# Reshaping a minibinder against an NYN domain-containing protein

The target is an NYN domain-containing protein from an Anaerolineae bacterium.

Target sequence, possibly one domain of the protein: MAKSLYIFVDDSNLVGLCRQKNKNLDWIRLRDFIVDSSEGDDLKEMIIYVGMPPMIGSLTEKREGKERYAHWLRSQGFLVVTHNGSPTPPDTFTANVDILMALSCFEISTRNQPDVVVLVTSDGDFAPLPLFLRNYGIKTELAAMESAVGTSLKDSVNQMIDLEPFIDSLDELN

Starting 80-residue minibinder: SLREEIREIFEIFRERFGDSGDGGLGLWLLRLYVKRLRRRAEEGDLDDEEVREKLREIREIVEKPGDSREEVLEKLRRLR

The two are predicted to dock like this:
Amino acid sequence: MAKSLYIFVDDSNLVGLCRQKNKNLDWIRLRDFIVDSSEGDDLKEMIIYVGMPPMIGSLTEKREGKERYAHWLRSQGFLVVTHNGSPTPPDTFTANVDILMALSCFEISTRNQPDVVVLVTSDGDFAPLPLFLRNYGIKTELAAMESAVGTSLKDSVNQMIDLEPFIDSLDELN
Amino acid sequence: SLREEIREIFEIFRERFGDSGDGGLGLWLLRLYVKRLRRRAEEGDLDDEEVREKLREIREIVEKPGDSREEVLEKLRRLR
Repeated sequence: MAKSLYIFVDDSNLVGLCRQKNKNLDWIRLRDFIVDSSEGDDLKEMIIYVGMPPMIGSLTEKREGKERYAHWLRSQGFLVVTHNGSPTPPDTFTANVDILMALSCFEISTRNQPDVVVLVTSDGDFAPLPLFLRNYGIKTELAAMESAVGTSLKDSVNQMIDLEPFIDSLDELN
Repeated sequence: SLREEIREIFEIFRERFGDSGDGGLGLWLLRLYVKRLRRRAEEGDLDDEEVREKLREIREIVEKPGDSREEVLEKLRRLR
């Protein structure tokens, strides 16, 4: 019987890792890589949590760009959940998606009861979430660069999907 | 003190909604938010008064009579 799969992605955490390695993230190739590596084989949703610049004059171009980015992701079949951020002078913003992602992941997973959940994050603060999901009988996998993940998060999941070979295969930003 | 205010918020939550071993989801999510708040303060994103204001907001959410655990968590999710 097919094993249902949900994938939950912290956009900025993953994009930040790719940028650090001068790589251009390919979302379609990421999806295919995770599905090919996961114990789950029936992808129900891939959900991407995106922090949005606030709607203020100095951040208008950044906001418009992020809106086009989110629109493009949706057009490719991804479910995009946004969280409006707050200004951080001089010309940037802060959007904390951690709480949103944790609550959304737990709520969706306990409601839909997938066989497998994949978390795409390196943030060690997420370590308790896999333990809650496993207590509901949900197998939890972590997709991240193994070198970027602390032991507590790594130990909390049933399996790791190492993203290093995928990220290394990506095209350079320029 | 800031530490005492944080402890009181957690005690109020625990008294109202319980503690389910080491994995109380609500307590963990509250800890995550407070930890992020402290990090913002350490990075200079918030000054001391802004931190206290956000803690008061959290306390009001957690203390509100009649709200369920789920309603409290939803309000916390919407905090900036």

Every complex described here is a computer model, so the structures and binding outcomes are predictions rather than measurements.

## 1. Y33→K

Y33→K, in binder helix 2, ranks worse, so the starting design remains the current lead. Neither version settles into a reliable position on the target, leaving no contacts to explain the difference.

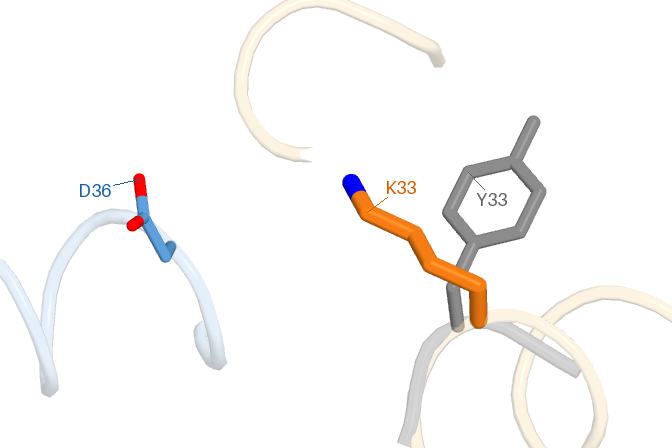
Y33→K near target D36, with the old binder laid onto the new pose (old side chain gray, new one orange, target residues blue). The close-ups each come from a single predicted structure, whose polar contacts are dashed; the text follows the consensus of the predictions, so the two can differ.

## 2. L25→F

L25→F, also in helix 2, is predicted to bind better and becomes the current lead. The binder now has a defined placement, with F25 against target L103, F106 and F132. A larger, flat ring probably covers this hydrophobic, partly aromatic patch better than leucine.

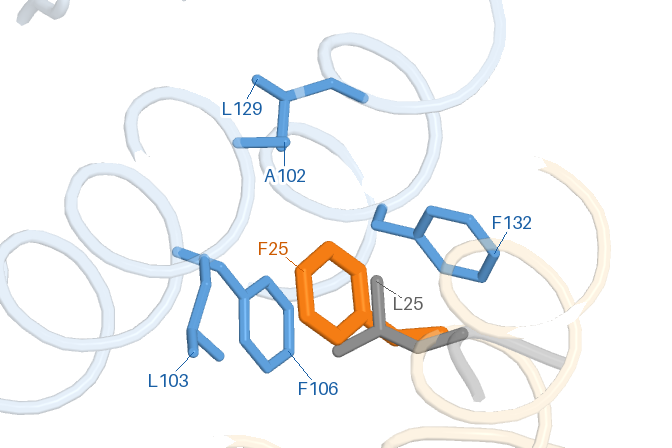
L25→F beside target A102, L103, F106, L129 and F132.

## 3. F25→Y

F25→Y ranks far worse and is dropped. Where phenylalanine rests on target L103, F106 and F132, the tyrosine variant cannot be placed reliably. The only addition is a hydroxyl, which may be costly to bury among nonpolar side chains.

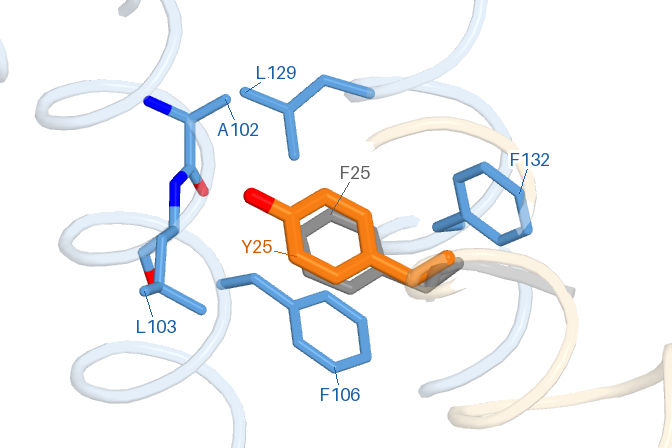
F25→Y, laid onto the earlier pose, near target L103, F106 and F132.

## 4. F25→D

F25→D is predicted to weaken binding greatly, so F25 stays. The ring that meets target L103, F106 and F132 is gone, and the docking becomes uncertain. Short, charged aspartate is presumably a poor partner for an oily surface.

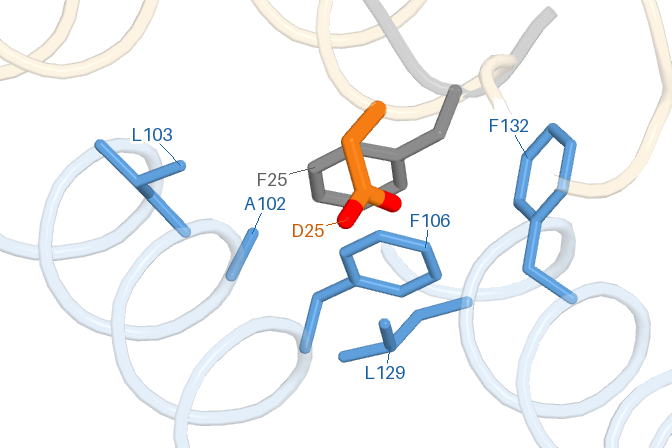
F25→D, overlaid on the earlier pose, with target L103, F106 and F132.

## 5. F25→V and L32→I

Together, F25→V and L32→I rank far worse and are discarded. In the current lead, F25 covers the hydrophobic patch while L32, further along helix 2, touches target I99 and D125. The variant has no dependable binding mode. Valine may be too short, and both new residues are beta-branched, which helices tend to disfavor, but their effects cannot be separated.

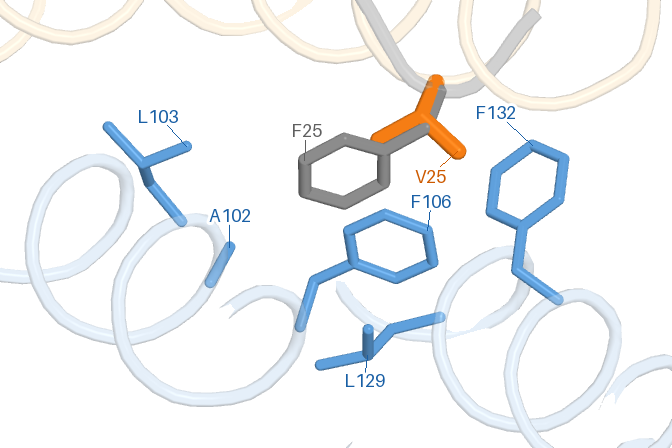
F25→V facing target L103, F106 and F132.

## 6. F25→W and R77→K

With F25→W and R77→K, the design is predicted to bind worse, and neither change is kept. W25 retains phenylalanine's partners and adds target A102 and L129. In binder helix 4, K77 keeps arginine's contact with target L103, loses L100 and forms a salt bridge to E107.

Elsewhere, binder W28 gains a hydrogen bond to the target's D125 backbone, while binder L73 leaves target L103. Added contacts evidently do not guarantee a better rank, and either change could be responsible.

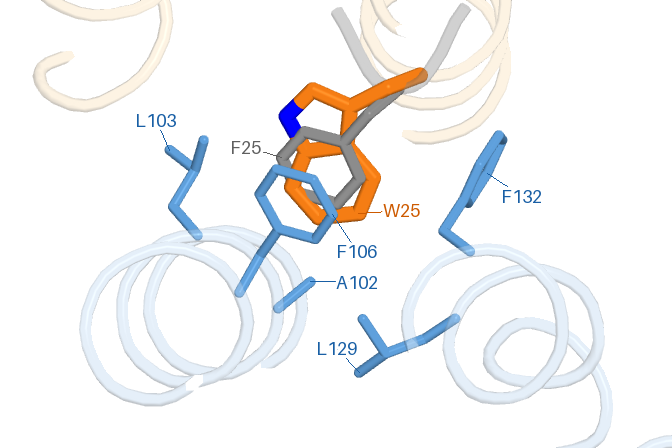
F25→W among target A102, L103, F106, L129 and F132.

## 7. R80→L

R80→L, at the binder's C-terminus, leaves the ranking about level and is not adopted. Arginine only grazes target N84, whereas leucine lies against target I99. That hydrophobic contact seems to offer little net benefit.

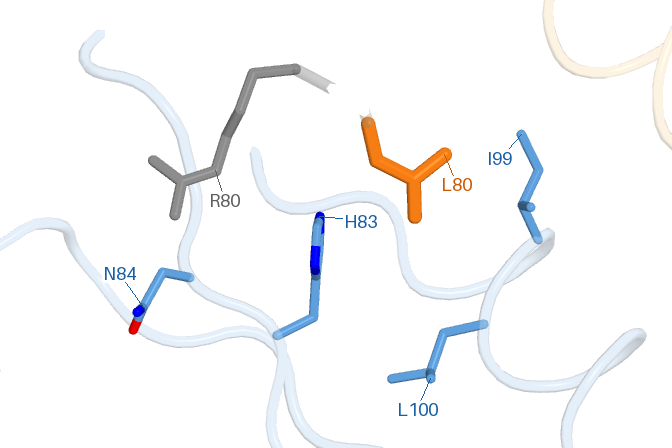
R80→L near target H83, N84, I99 and L100.

## 8. W28→L

Predicted binding is much weaker after W28→L, so tryptophan stays. One helical turn from F25, W28 spans target A102, P128, L129 and F132. With leucine, no trustworthy arrangement emerges, suggesting that this surface needs a broad aromatic ring.

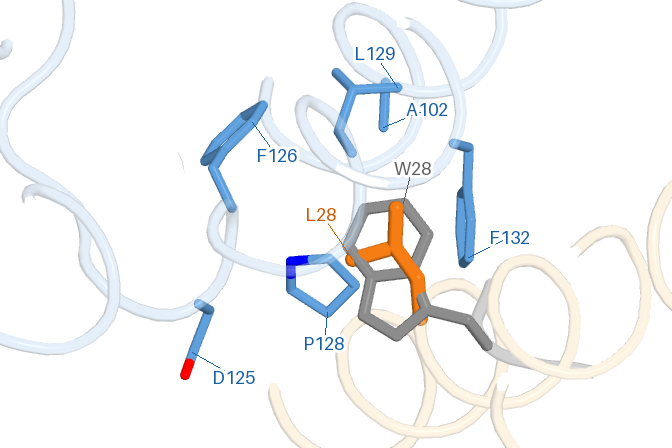
W28→L beside target A102, P128, L129 and F132.

## 9. F25→M

F25→M ranks worse and is set aside. The defined fit against target L103, F106 and F132 gives way to an uncertain placement. Methionine is hydrophobic but flexible, so phenylalanine's rigid shape probably matters as well as its greasiness.

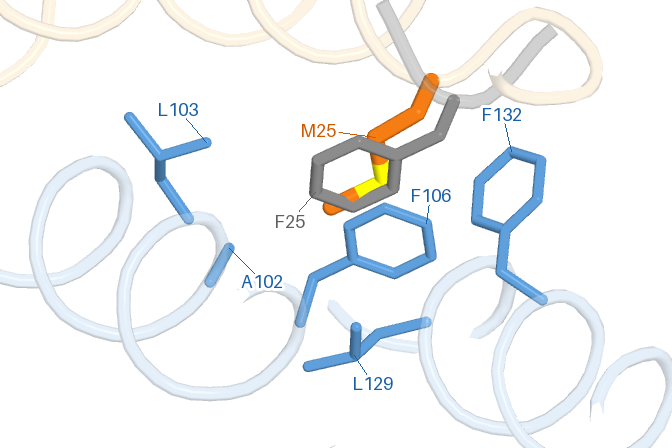
F25→M with target L103, F106 and F132.

## 10. R80→N

R80→N is predicted to strengthen binding greatly and joins F25 in the current lead. In place of arginine's glancing touch on target N84, asparagine hydrogen-bonds to target H83 and S86 and to the backbone of N84 and N96. It also nestles against S86 and T94, and its own backbone bonds to N96.

Binder L79 gains a backbone hydrogen bond to target N96, and binder R40 now meets target T94. A short amide that both donates and accepts hydrogen bonds appears well suited to this polar region.

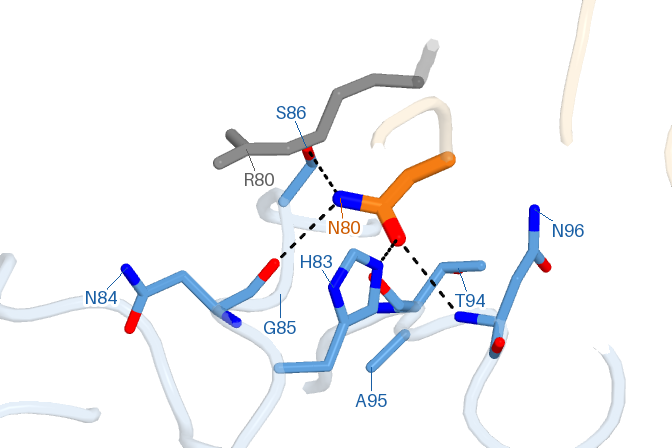
R80→N among target H83, N84, S86, T94 and N96.

## 11. W28→Y and L32→Q

The pair W28→Y and L32→Q ranks far worse and is rejected. The current lead sets W28 against target A102, P128, L129 and F132, and L32 against I99 and D125, but the variant's position is unresolved. A smaller ring or a polar glutamine beside I99 could each be costly, and this trial cannot tell them apart.

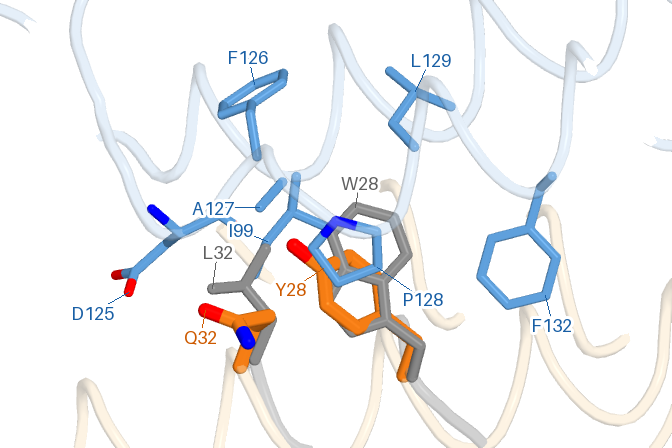
W28→Y and L32→Q, laid onto the earlier pose, near target I99, D125, P128, L129 and F132.

## 12. R40→F and L73→V

Combining R40→F with L73→V is predicted to weaken binding sharply, and the current lead stands. Beforehand, R40 in helix 2 touches target T94 and L73 in helix 4 touches target L103. Afterward, the model offers no reliable complex. Phenylalanine may suit the polar edge poorly, or valine may fall short of L103.

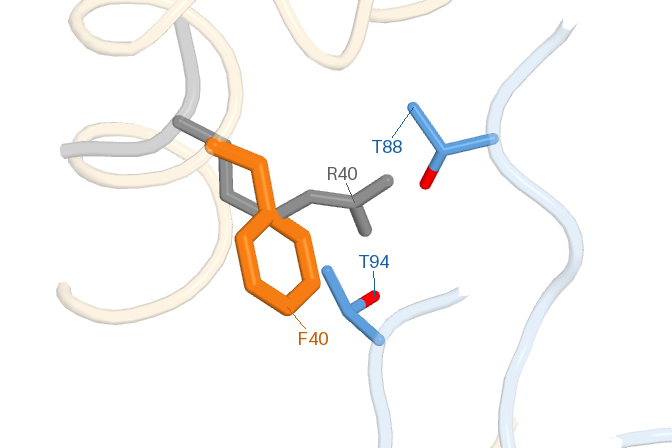
R40→F near target T88 and T94.

## 13. N80→M

N80→M ranks far worse, so N80 is retained. Methionine rests on target I99 and gives up the hydrogen bonds to H83, N84, S86 and N96. Binder R40 and L79 also lose their holds on target T94 and N96. New salt bridges from binder R36 to target D123 and D125 do not make up the difference, which supports the value of asparagine's polar network.

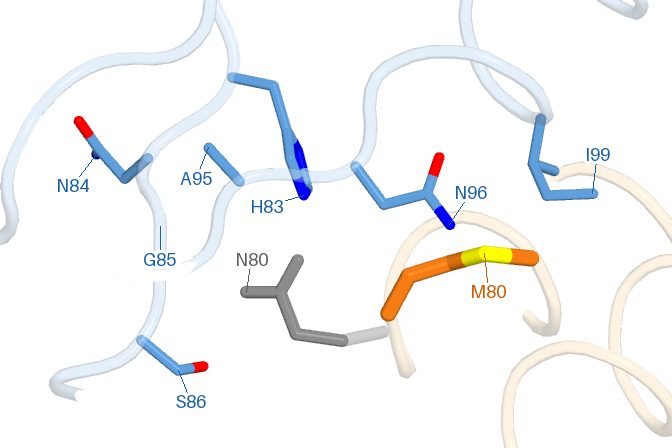
N80→M with target H83, N84, S86, N96 and I99.

## 14. F25→Y and L79→I

A design carrying F25→Y and L79→I is predicted to bind far worse and is dropped. Y25 still sits on target L103, F106 and F132, but I79, in the terminal loop, loses leucine's backbone hydrogen bond to target N96 and finds no steady partner. Binder D22 also lets go of target F106 and Y136. Tyrosine alone is damaging in trial 3, so isoleucine's share is unclear.

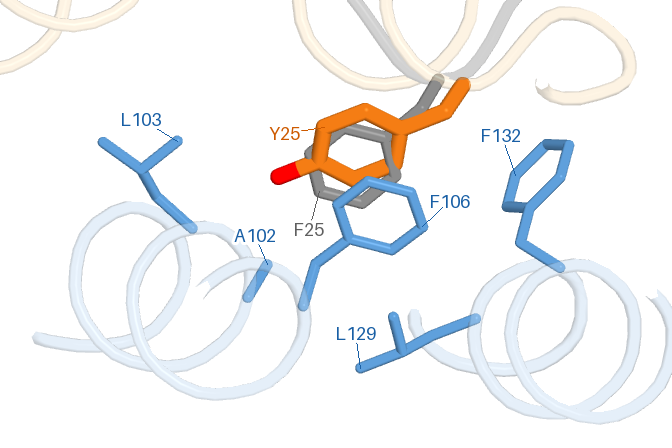
F25→Y against target L103, F106 and F132.

## 15. D22→E

D22→E, in a binder loop, makes essentially no difference to predicted binding, and D22 stays. Glutamate preserves the hydrogen bond to target Y136 but loses contact with target F106, suggesting that this particular contact contributes little.

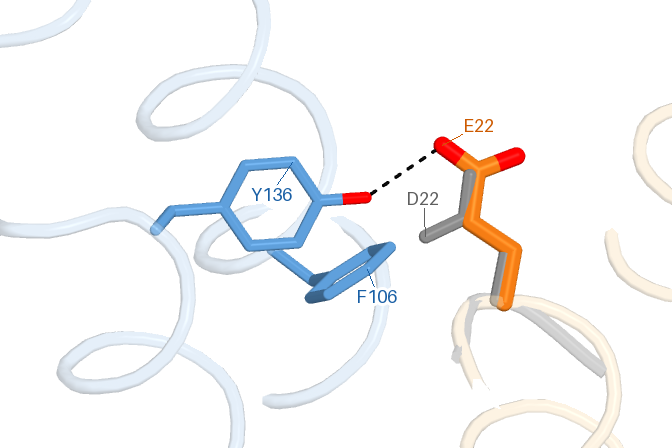
D22→E beside target F106 and Y136.

## 16. L73→K

L73→K ranks worse and is not carried forward. Like leucine, lysine touches target L103, and binder F25 even adds target A102 and L129. However, binder D22 loses target F106 and Y136, binder R40 loses target T94, and binder E70 comes close to the similarly charged target E107. The cost may lie in these wider shifts.

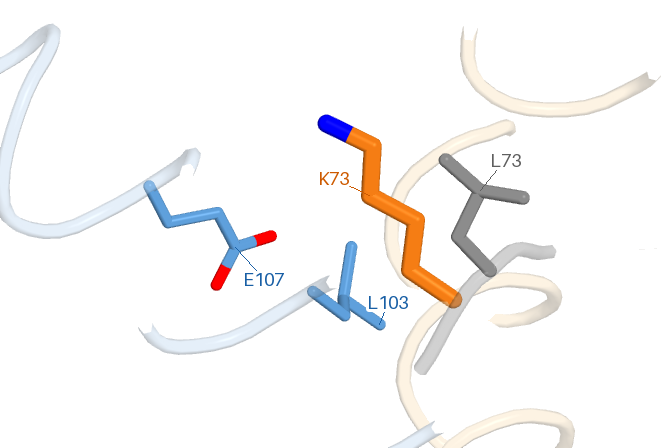
L73→K near target L103 and E107.

## 17. W28→Y and R77→P

W28→Y with R77→P is predicted to bind better, and both enter the current lead. Y28 gives up target A102, keeps P128, L129 and F132, and hydrogen-bonds to the D125 backbone. P77 retains arginine's partners, target L100 and L103, adds I99 and makes a backbone hydrogen bond to H83. Its compact nonpolar ring plausibly suits that surface.

Binder F25 also reaches target A102 and L129, and binder N80 reaches target G85. Binder K35 and R36 lose close packing with target D125 and D98, respectively, and binder L79 loses its bond to target N96. Neither change can take sole credit, although tolerance of Y28 here hints that L32→Q is the larger problem in trial 11.

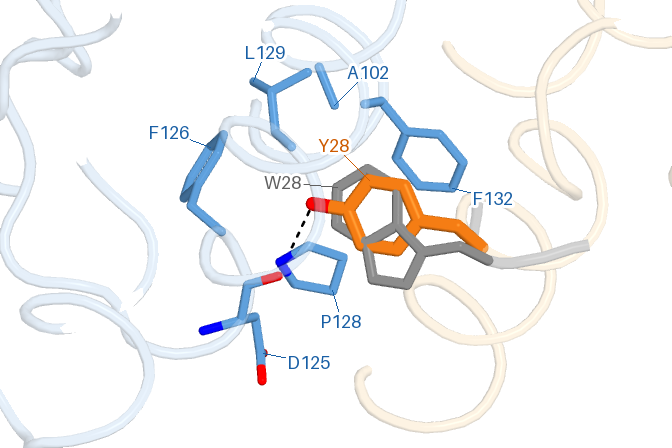
W28→Y among target A102, D125, P128, L129 and F132.

## The resulting design and what the target wants

The best design overall carries L25→F, W28→Y, R77→P and R80→N. It ranks far better than the start, and its interface is modeled with confidence.

Final sequence: SLREEIREIFEIFRERFGDSGDGGFGLYLLRLYVKRLRRRAEEGDLDDEEVREKLREIREIVEKPGDSREEVLEKLPRLN

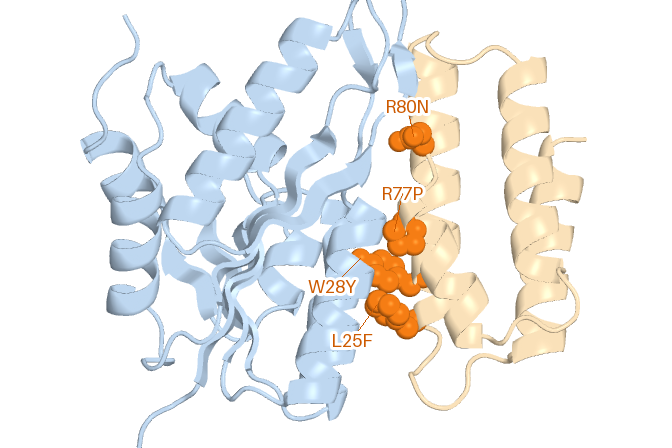
The whole final complex, with the target pale blue, the binder pale orange and side chains that differ from the start as orange spheres.

The predictions favor an aromatic core on binder helix 2. Position 25 prefers phenylalanine against target A102, L103, F106, L129 and F132, and designs with smaller, flexible, polar or bulkier replacements all rank worse. Position 28 favors a ring over leucine: tryptophan, or tyrosine when paired with P77. Nearby, binder L29, L32, Y33 and P77 together cover target I99, L100 and L103.

At position 80, the predictions favor asparagine, hydrogen-bonded around target H83, N84 and S86, over long or hydrophobic side chains. Binder K35 and R39 form salt bridges with target D125, and binder R36 with target D98, though no trial changes them. Position 22 accepts either acidic residue. The modeled outcomes argue against lysine at 73 and, less certainly, against replacing leucine at 32.